User: How can a nanobody grip a protein surface rich in arginine and lysine, whose flexible side chains combine charged tips with greasy stems? The target is a bacterial terminase.

Target sequence: MMALKNYTSQVSASRSISLIEDKLAHHGARQILKEYTADGRVACIAFIMHINGIELPFHLPARIEACEKVLKAKVRRPNKATYKRIHDQAERTAWKILADWVDAQMAMIELAQVDVLEVFLPYLFDRAKRQTFYQALQTQGFQKALPAFCSVTESKGGD

Starting nanobody: EVQLVESGGGVVQPGGSLRLSCAASGFTITDPDMYWYRQAAGIERELIASILSDGDTYYADSVKGRFTISRDNSENTMYLQMNSLRAEDTGLYYCVKEEITDSSPRYGPWELHWGQGTLVTVSS

Folding the sequences together gives this model.
């Protein structure tokens, strides 16, 4: 039995997004941009932080489609109404989980358990390559980027 | 009004060279980050080269060492010098400008202005 955190959340995506914006602004984000899908839903929050005298941009995606795939896999006989409910639930769930995560990270930053860059480094946006730091690691291959102490299974000569 | 007009595409044999041009109007070519993308038939657009406002450049691994991005402020034009061309370089090449507005941060995730493209065909 696999129950995902917040998979039945009734909190609207807009409320979760507002919480994220409030927390980011409280912790020094001066510019926050929402990226919308063609159907008008927010897909990503981008923001700029000043860290050590440098403006650093971050892209924080909700990954609604990934959530939707997981929720769809749990339904045996979907109809048109079922797919719409799953799509709407995936949006709410994705943003609620992300908002809870951001809230927890901001609390840790306030308590000096982590710093801002330590938390958001995977989301740091490289404007030259137009990708996040994590996407760059995926493209490069984790074997090449990871420390020697990480146990990774080397793939055999094909990809 | 911002416009980007690509030119210089054509048919060339493998191993040959082409220089693409992107004439800009409505802005100064050195102010924004600028990019070259390409698209082969049936494939997603691929970022192949970047020149940032501060002059730093980036090249995709597939073109590094063969392609050079540059710009000329006096002509308000960006260039892509393509050497040692291969069949897999065939595609539609787009000049791309970052969009800068008061309501969009300079480093906004997907605010881009695209040209119409110039076709490069590398064939025997």
């Amino acid at each position: 039995m696999m129950a995902l955190k917040n998979y039945t959340s009734q909190v609207s995506a807009s409320r979760s997004i507002s919480l994220i914006e409030d927390k980011l602004a409280h912790h020094g984000a001066r510019q926050i941009l929402k990226e919308y899908t063609a159907d008008g839903r927010v897909a990503c929050i981008a923001f700029i932080m000043h860290i050590n005298g440098i403006e650093l941009p971050f892209h924080l995606p909700a990954r609604i489609e990934a959530c939707e795939k997981v929720l769809k896999a749990k339904v045996r006989r979907p109809n048109k109404a079922t797919y719409k409910r799953i799509h709407d639930q995936a949006e709410r769930t994705a943003w609620k989980i992300l908002a809870d995560w951001v809230d927890a990270q901001m609390a840790m930053i306030e308590l000096a358990q982590v710093d801002v860059l330590e938390v958001f480094l995977p989301y740091l946006f490289d404007r030259a390559k137009r990708q996040t730091f994590y996407q760059a690691l995926q493209t490069q291959g984790f074997q090449k980027a990871l420390p020697a102490f990480c146990s990774v299974t080397e793939s055999k000569g094909g990809d | 009004e911002v416009q980007l007009v690509e030119s210089g595409g054509g048919v060339v044999q493998p191993g040959g060279s082409l220089r693409l041009s992107c004439a800009a109007s409505g802005f100064t070519i050195t102010d924004p980050d600028m990019y070259w993308y390409r698209q082969a038939a049936g494939i997603e657009r691929e970022l192949i080269a970047s020149i940032l406002s501060d002059g730093d450049t980036y090249y995709a691994d597939s073109v590094k060492g063969r392609f050079t991005i540059s710009r000329d402020n006096s002509e308000n034009t960006m260039y892509l010098q393509m050497n040692s061309l291969r069949a897999e370089d065939t595609g539609l090449y787009y000049c791309v400008k970052e969009e800068i507005t008061d309501s969009s941060p300079r480093y906004g995730p997907w605010e881009l202005h695209w040209g119409q493209g110039t076709l490069v065909t590398v064939s025997s």

Advisor: It can pair with the charges and pack against the stems. Here binder D33 forms a salt bridge with target R127, while binder L47 lies against target K129 and R130 (numbering is sequential along each chain). All structures and outcomes here are unverified predictions from a structural model.

User: Does Y58->W + P109->T compromise recognition of the target?

Advisor: Binder Y58, in CDR2, rests on target A128 and K129, and the backbone of P109, in CDR3, hydrogen-bonds to target R130. Predicted recognition improves greatly, making this the working design. The pose shifts: W58 keeps the same partners, T109 meets target Y36, I100 reaches target L33, and R106 reaches target A25 and A29. Losing proline may free CDR3 to settle, but neither mutation can be credited alone.

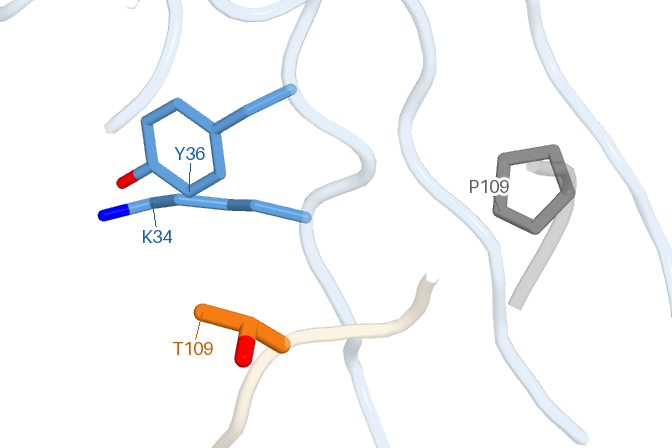
P109->T near target K34 and Y36, with the old binder laid onto the new pose (old side chain gray, new orange, target blue). Throughout, dashed lines are the polar contacts of just the one model drawn; the text follows the consensus of the predictions, so the two can differ.

User: How does L52->Q + W110->H compare with the working design?

Advisor: Binder L52, in CDR2, touches target R127 and A128. W110, in CDR3, contacts target L33, E35, H59, F125 and R130 and pairs backbones with K34. The variant probably underperforms badly and has no reliable pose. Lost hydrophobic packing at either position could be responsible.

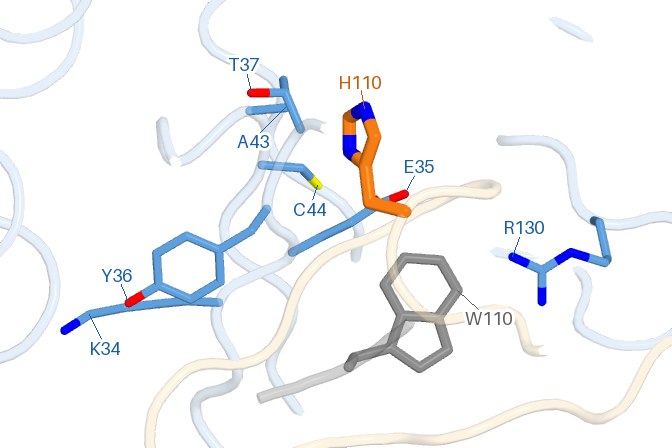
W110->H overlaid on the earlier pose, near target K34, E35 and R130.

User: Would D102->L be worth keeping?

Advisor: Binder D102, in CDR3, has no stable target contact. Predicted binding improves, so the mutation joins the working design. L102 only grazes target Q31 and L33, while binder Y35 gains a hydrogen bond to target R130. These small changes do not clearly explain the gain.

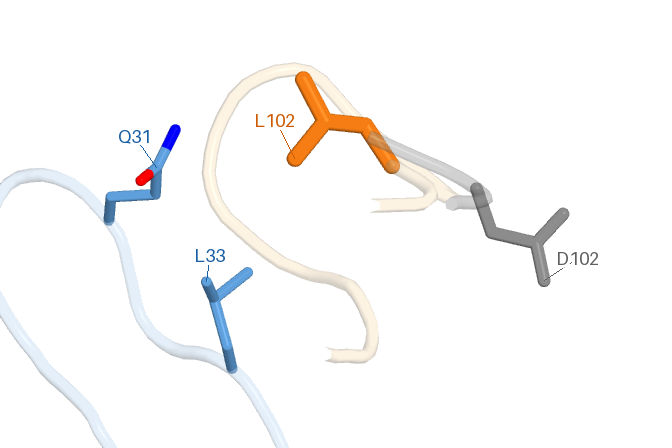
D102->L beside target Q31 and L33.

User: Does W58->E compromise recognition?

Advisor: Binder W58 covers target A128 and K129. Predicted recognition suffers severely, and no dependable pose emerges. This spot seems to need a broad packing surface more than a charge opposite the lysine's.

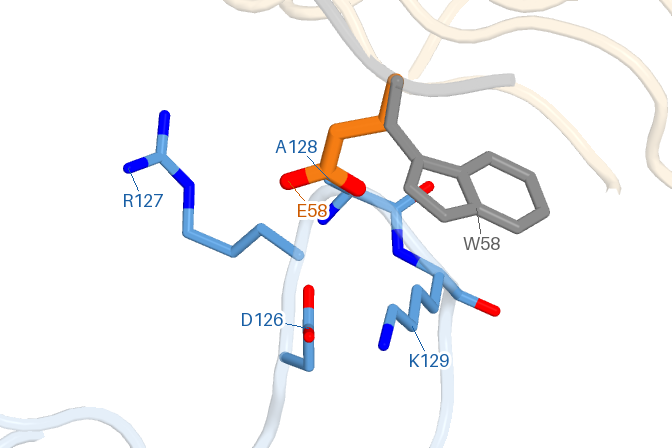
W58->E overlaid on the earlier pose, near target A128 and K129.

User: Evaluate W110->L against the working design.

Advisor: Binder W110 now touches target L33, E35 and R130 and pairs backbones with K34. The variant probably outperforms it and is carried forward. L110 gives up target R130, keeps the rest and adds backbone bonding with target Y36. A smaller side chain may let CDR3 lie closer along the target strand.

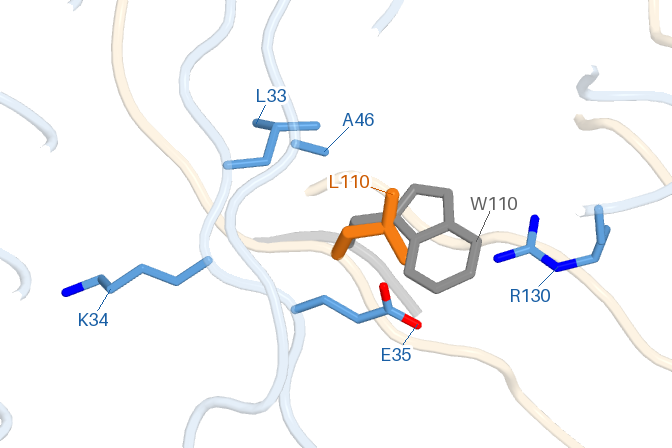
W110->L among target L33, K34, E35 and R130.

User: If R106->M were adopted, would it help?

Advisor: Binder R106, in CDR3, hydrogen-bonds to the backbone of target A25 and A29, leans on A25 and I32, and pairs backbones with Q31 and I32. Predicted binding barely changes, so arginine stays. Methionine retains the packing and pairing, suggesting that the side-chain hydrogen bonds add little.

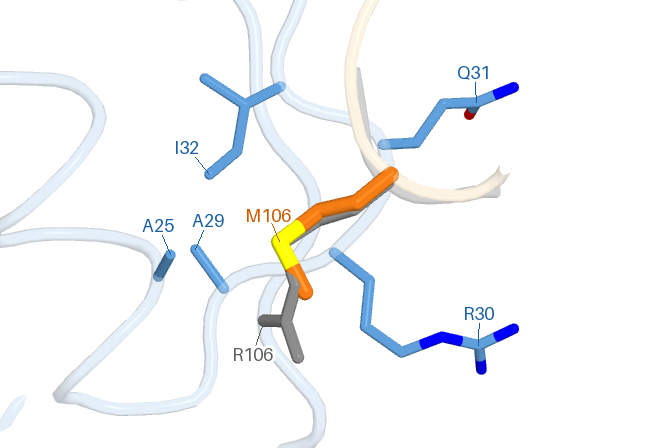
R106->M near target A25, A29, Q31 and I32.

User: Does Y35->I + L110->R impair recognition?

Advisor: Binder Y35, in CDR1, hydrogen-bonds to target R130 and the R127 backbone, while L110 sits on target L33 and E35. Modelled recognition is impaired. R110 keeps leucine's contacts, but I35 touches target R130 without either hydrogen bond. Binder L47 also loses target K129, and L112 loses target R130. The missing tyrosine is a plausible cause, though this step does not isolate it.

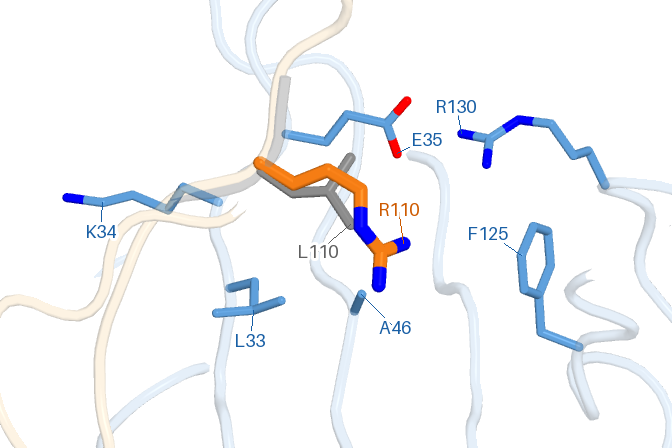
L110->R near target L33, E35 and R130.

User: How does L52->V measure up?

Advisor: Binder L52 lies against target R127 and A128. The variant probably matches the working design, which stays unchanged. Valine reaches both residues and binder S53 gains a hydrogen bond to target R127, so a shorter hydrophobic group appears sufficient.

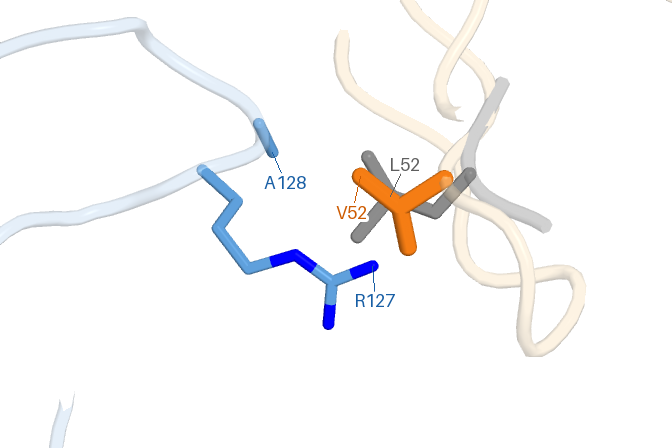
L52->V beside target R127 and A128.

User: Is G108->F worth adopting?

Advisor: Binder G108, in CDR3, pairs backbones with target I32 and K34. Predicted binding declines sharply. F108 keeps those bonds and touches target Q31 and L33, but binder R106 loses its pairing with target Q31 and its packing on I32. The ring probably displaces the neighboring chain.

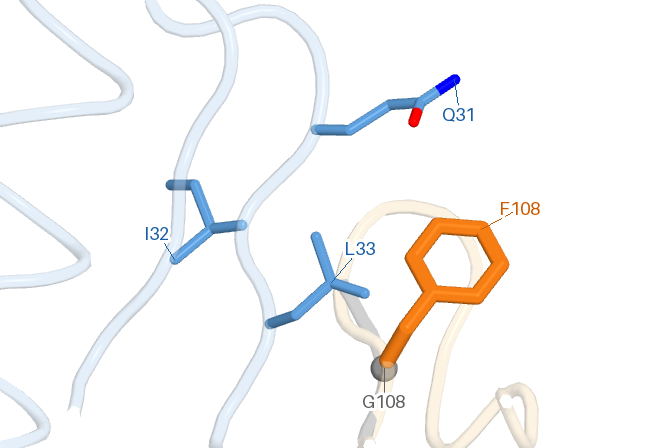
G108->F against target Q31, I32 and L33.

User: Does Y107->F compromise recognition?

Advisor: Binder Y107, in CDR3, rests on target E21 and I32. Predicted recognition is essentially unaffected, and tyrosine stays. Phenylalanine holds both contacts and adds target A25, so the hydroxyl seems dispensable.

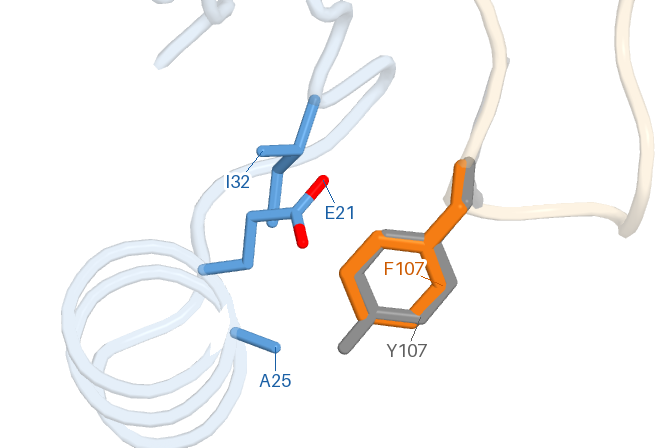
Y107->F near target E21, A25 and I32.

User: Evaluate the effect of T109->V.

Advisor: Binder T109 leans on target Y36. The variant probably performs like the working design and is not adopted. The similarly shaped valine keeps that contact, and binder L110 loses its backbone bond with target Y36 at little apparent cost.

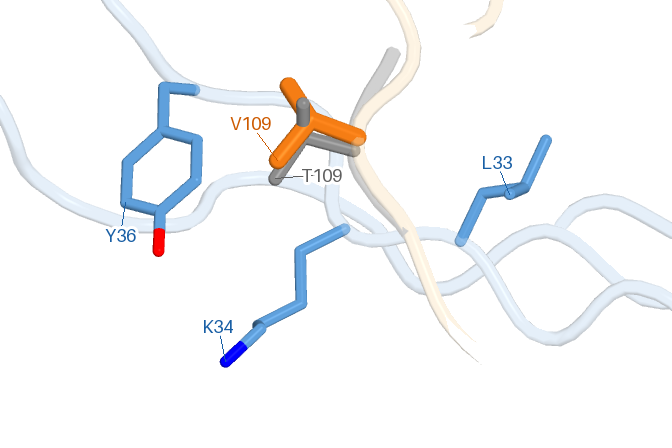
T109->V beside target L33, K34 and Y36.

User: Would G108->D be worth keeping?

Advisor: Binder G108 holds target I32 and K34 through backbone alone. Expected binding falls steeply. Aspartate touches target L33 and keeps the K34 bond but loses the I32 bond, while binder R106 loses its backbone pairing and its packing on target A25. Since phenylalanine also disrupts this stretch, there is probably little room for a side chain.

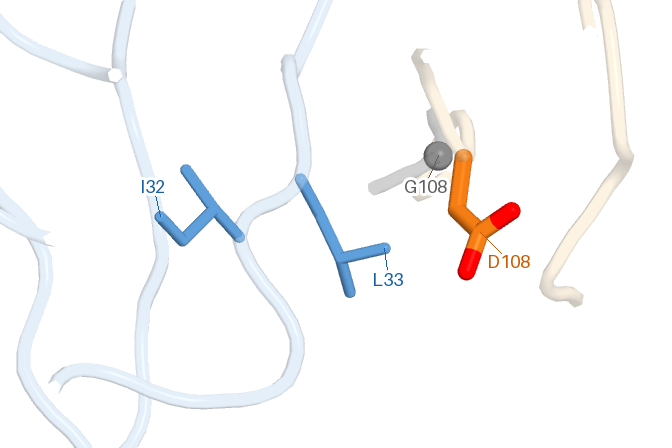
G108->D beside target I32 and L33.

User: Does R106->L weaken recognition?

Advisor: Binder R106 engages target A25, A29, Q31 and I32. Computed recognition is about the same, so arginine remains. Leucine packs against target A25, R30 and I32 and still pairs backbones with I32, again suggesting that the charge is optional.

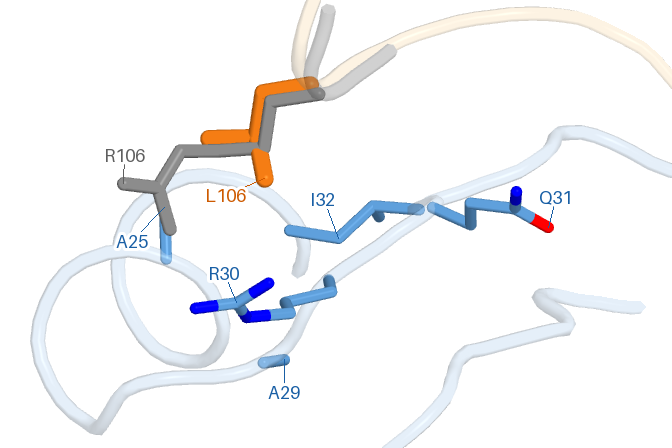
R106->L near target A25, R30 and I32.

User: How does R106->P + Y107->W compare with the working design?

Advisor: Binder R106 lies on target A25 and I32, and Y107 on target E21 and I32. The pair probably underperforms. Proline keeps the backbone pairing and I32 packing but loses target A25 and A29, while tryptophan adds A25 to tyrosine's contacts. Either proline's rigidity or tryptophan's bulk could be the cost.

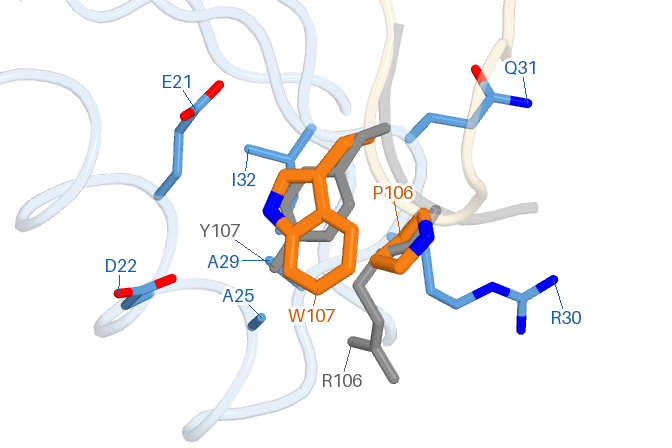
R106->P + Y107->W near target E21, A25, Q31 and I32.

User: If L52->W + L110->Y were adopted, would binding benefit?

Advisor: Binder L52 contacts target R127 and A128, while L110 touches target L33 and E35 and pairs with K34 and Y36. Predicted binding declines greatly, leaving no trustworthy pose to inspect. Either larger ring might crowd the interface.

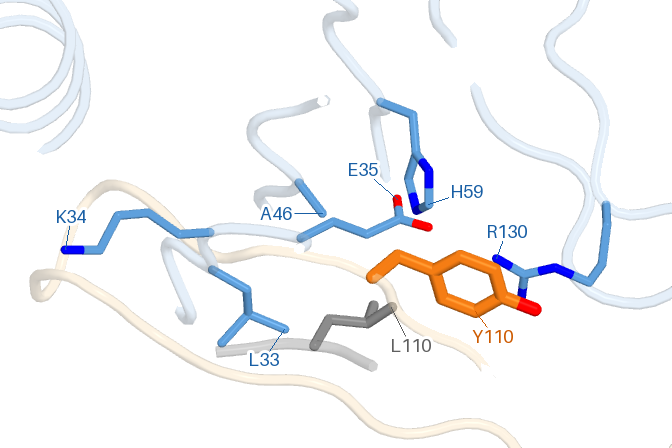
L110->Y overlaid on the earlier pose, near target L33, E35 and R130.

User: Which design ranks best overall?

Advisor: The one carrying Y58->W + D102->L + P109->T + W110->L, predicted to bind far better than the start, with a confidently modelled interface.

Final sequence: EVQLVESGGGVVQPGGSLRLSCAASGFTITDPDMYWYRQAAGIERELIASILSDGDTWYADSVKGRFTISRDNSENTMYLQMNSLRAEDTGLYYCVKEEITLSSPRYGTLELHWGQGTLVTVSS

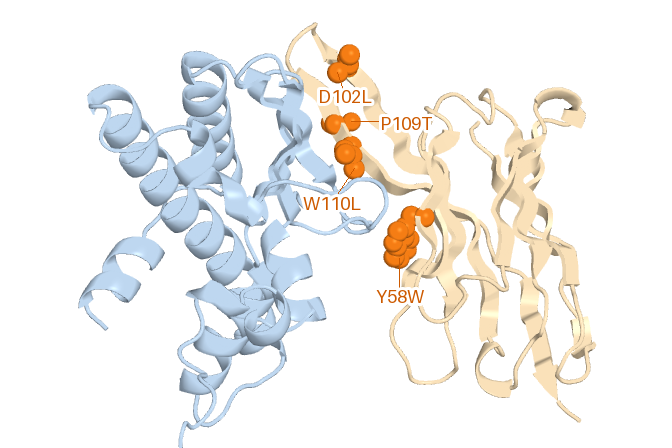
The final complex, with the target pale blue, the binder pale orange and the mutated side chains as orange spheres.

User: What does this target want from a binder?

Advisor: The predictions favor a grip on two patches. At the target loop from R127 to R130, binder D33 and E98 supply salt bridges, Y35 and S50 supply hydrogen bonds, and L47 and L112 add packing. Binder position 58 suits an aromatic ring, and 52 suits leucine or valine.

Along target Q31 to Y36, they favor CDR3 pairing backbone to backbone, with glycine at binder position 108 and leucine at 110. Position 106 accepts arginine, methionine or leucine, 107 tyrosine or phenylalanine, and 109 threonine or valine. At the periphery, 102 prefers leucine to aspartate.

They disfavor glutamate at 58 and bulk or charge at 108. Paired mutations also suggest caution about removing binder Y35, combining proline at 106 with tryptophan at 107, or making both 52 and 110 polar or bulky.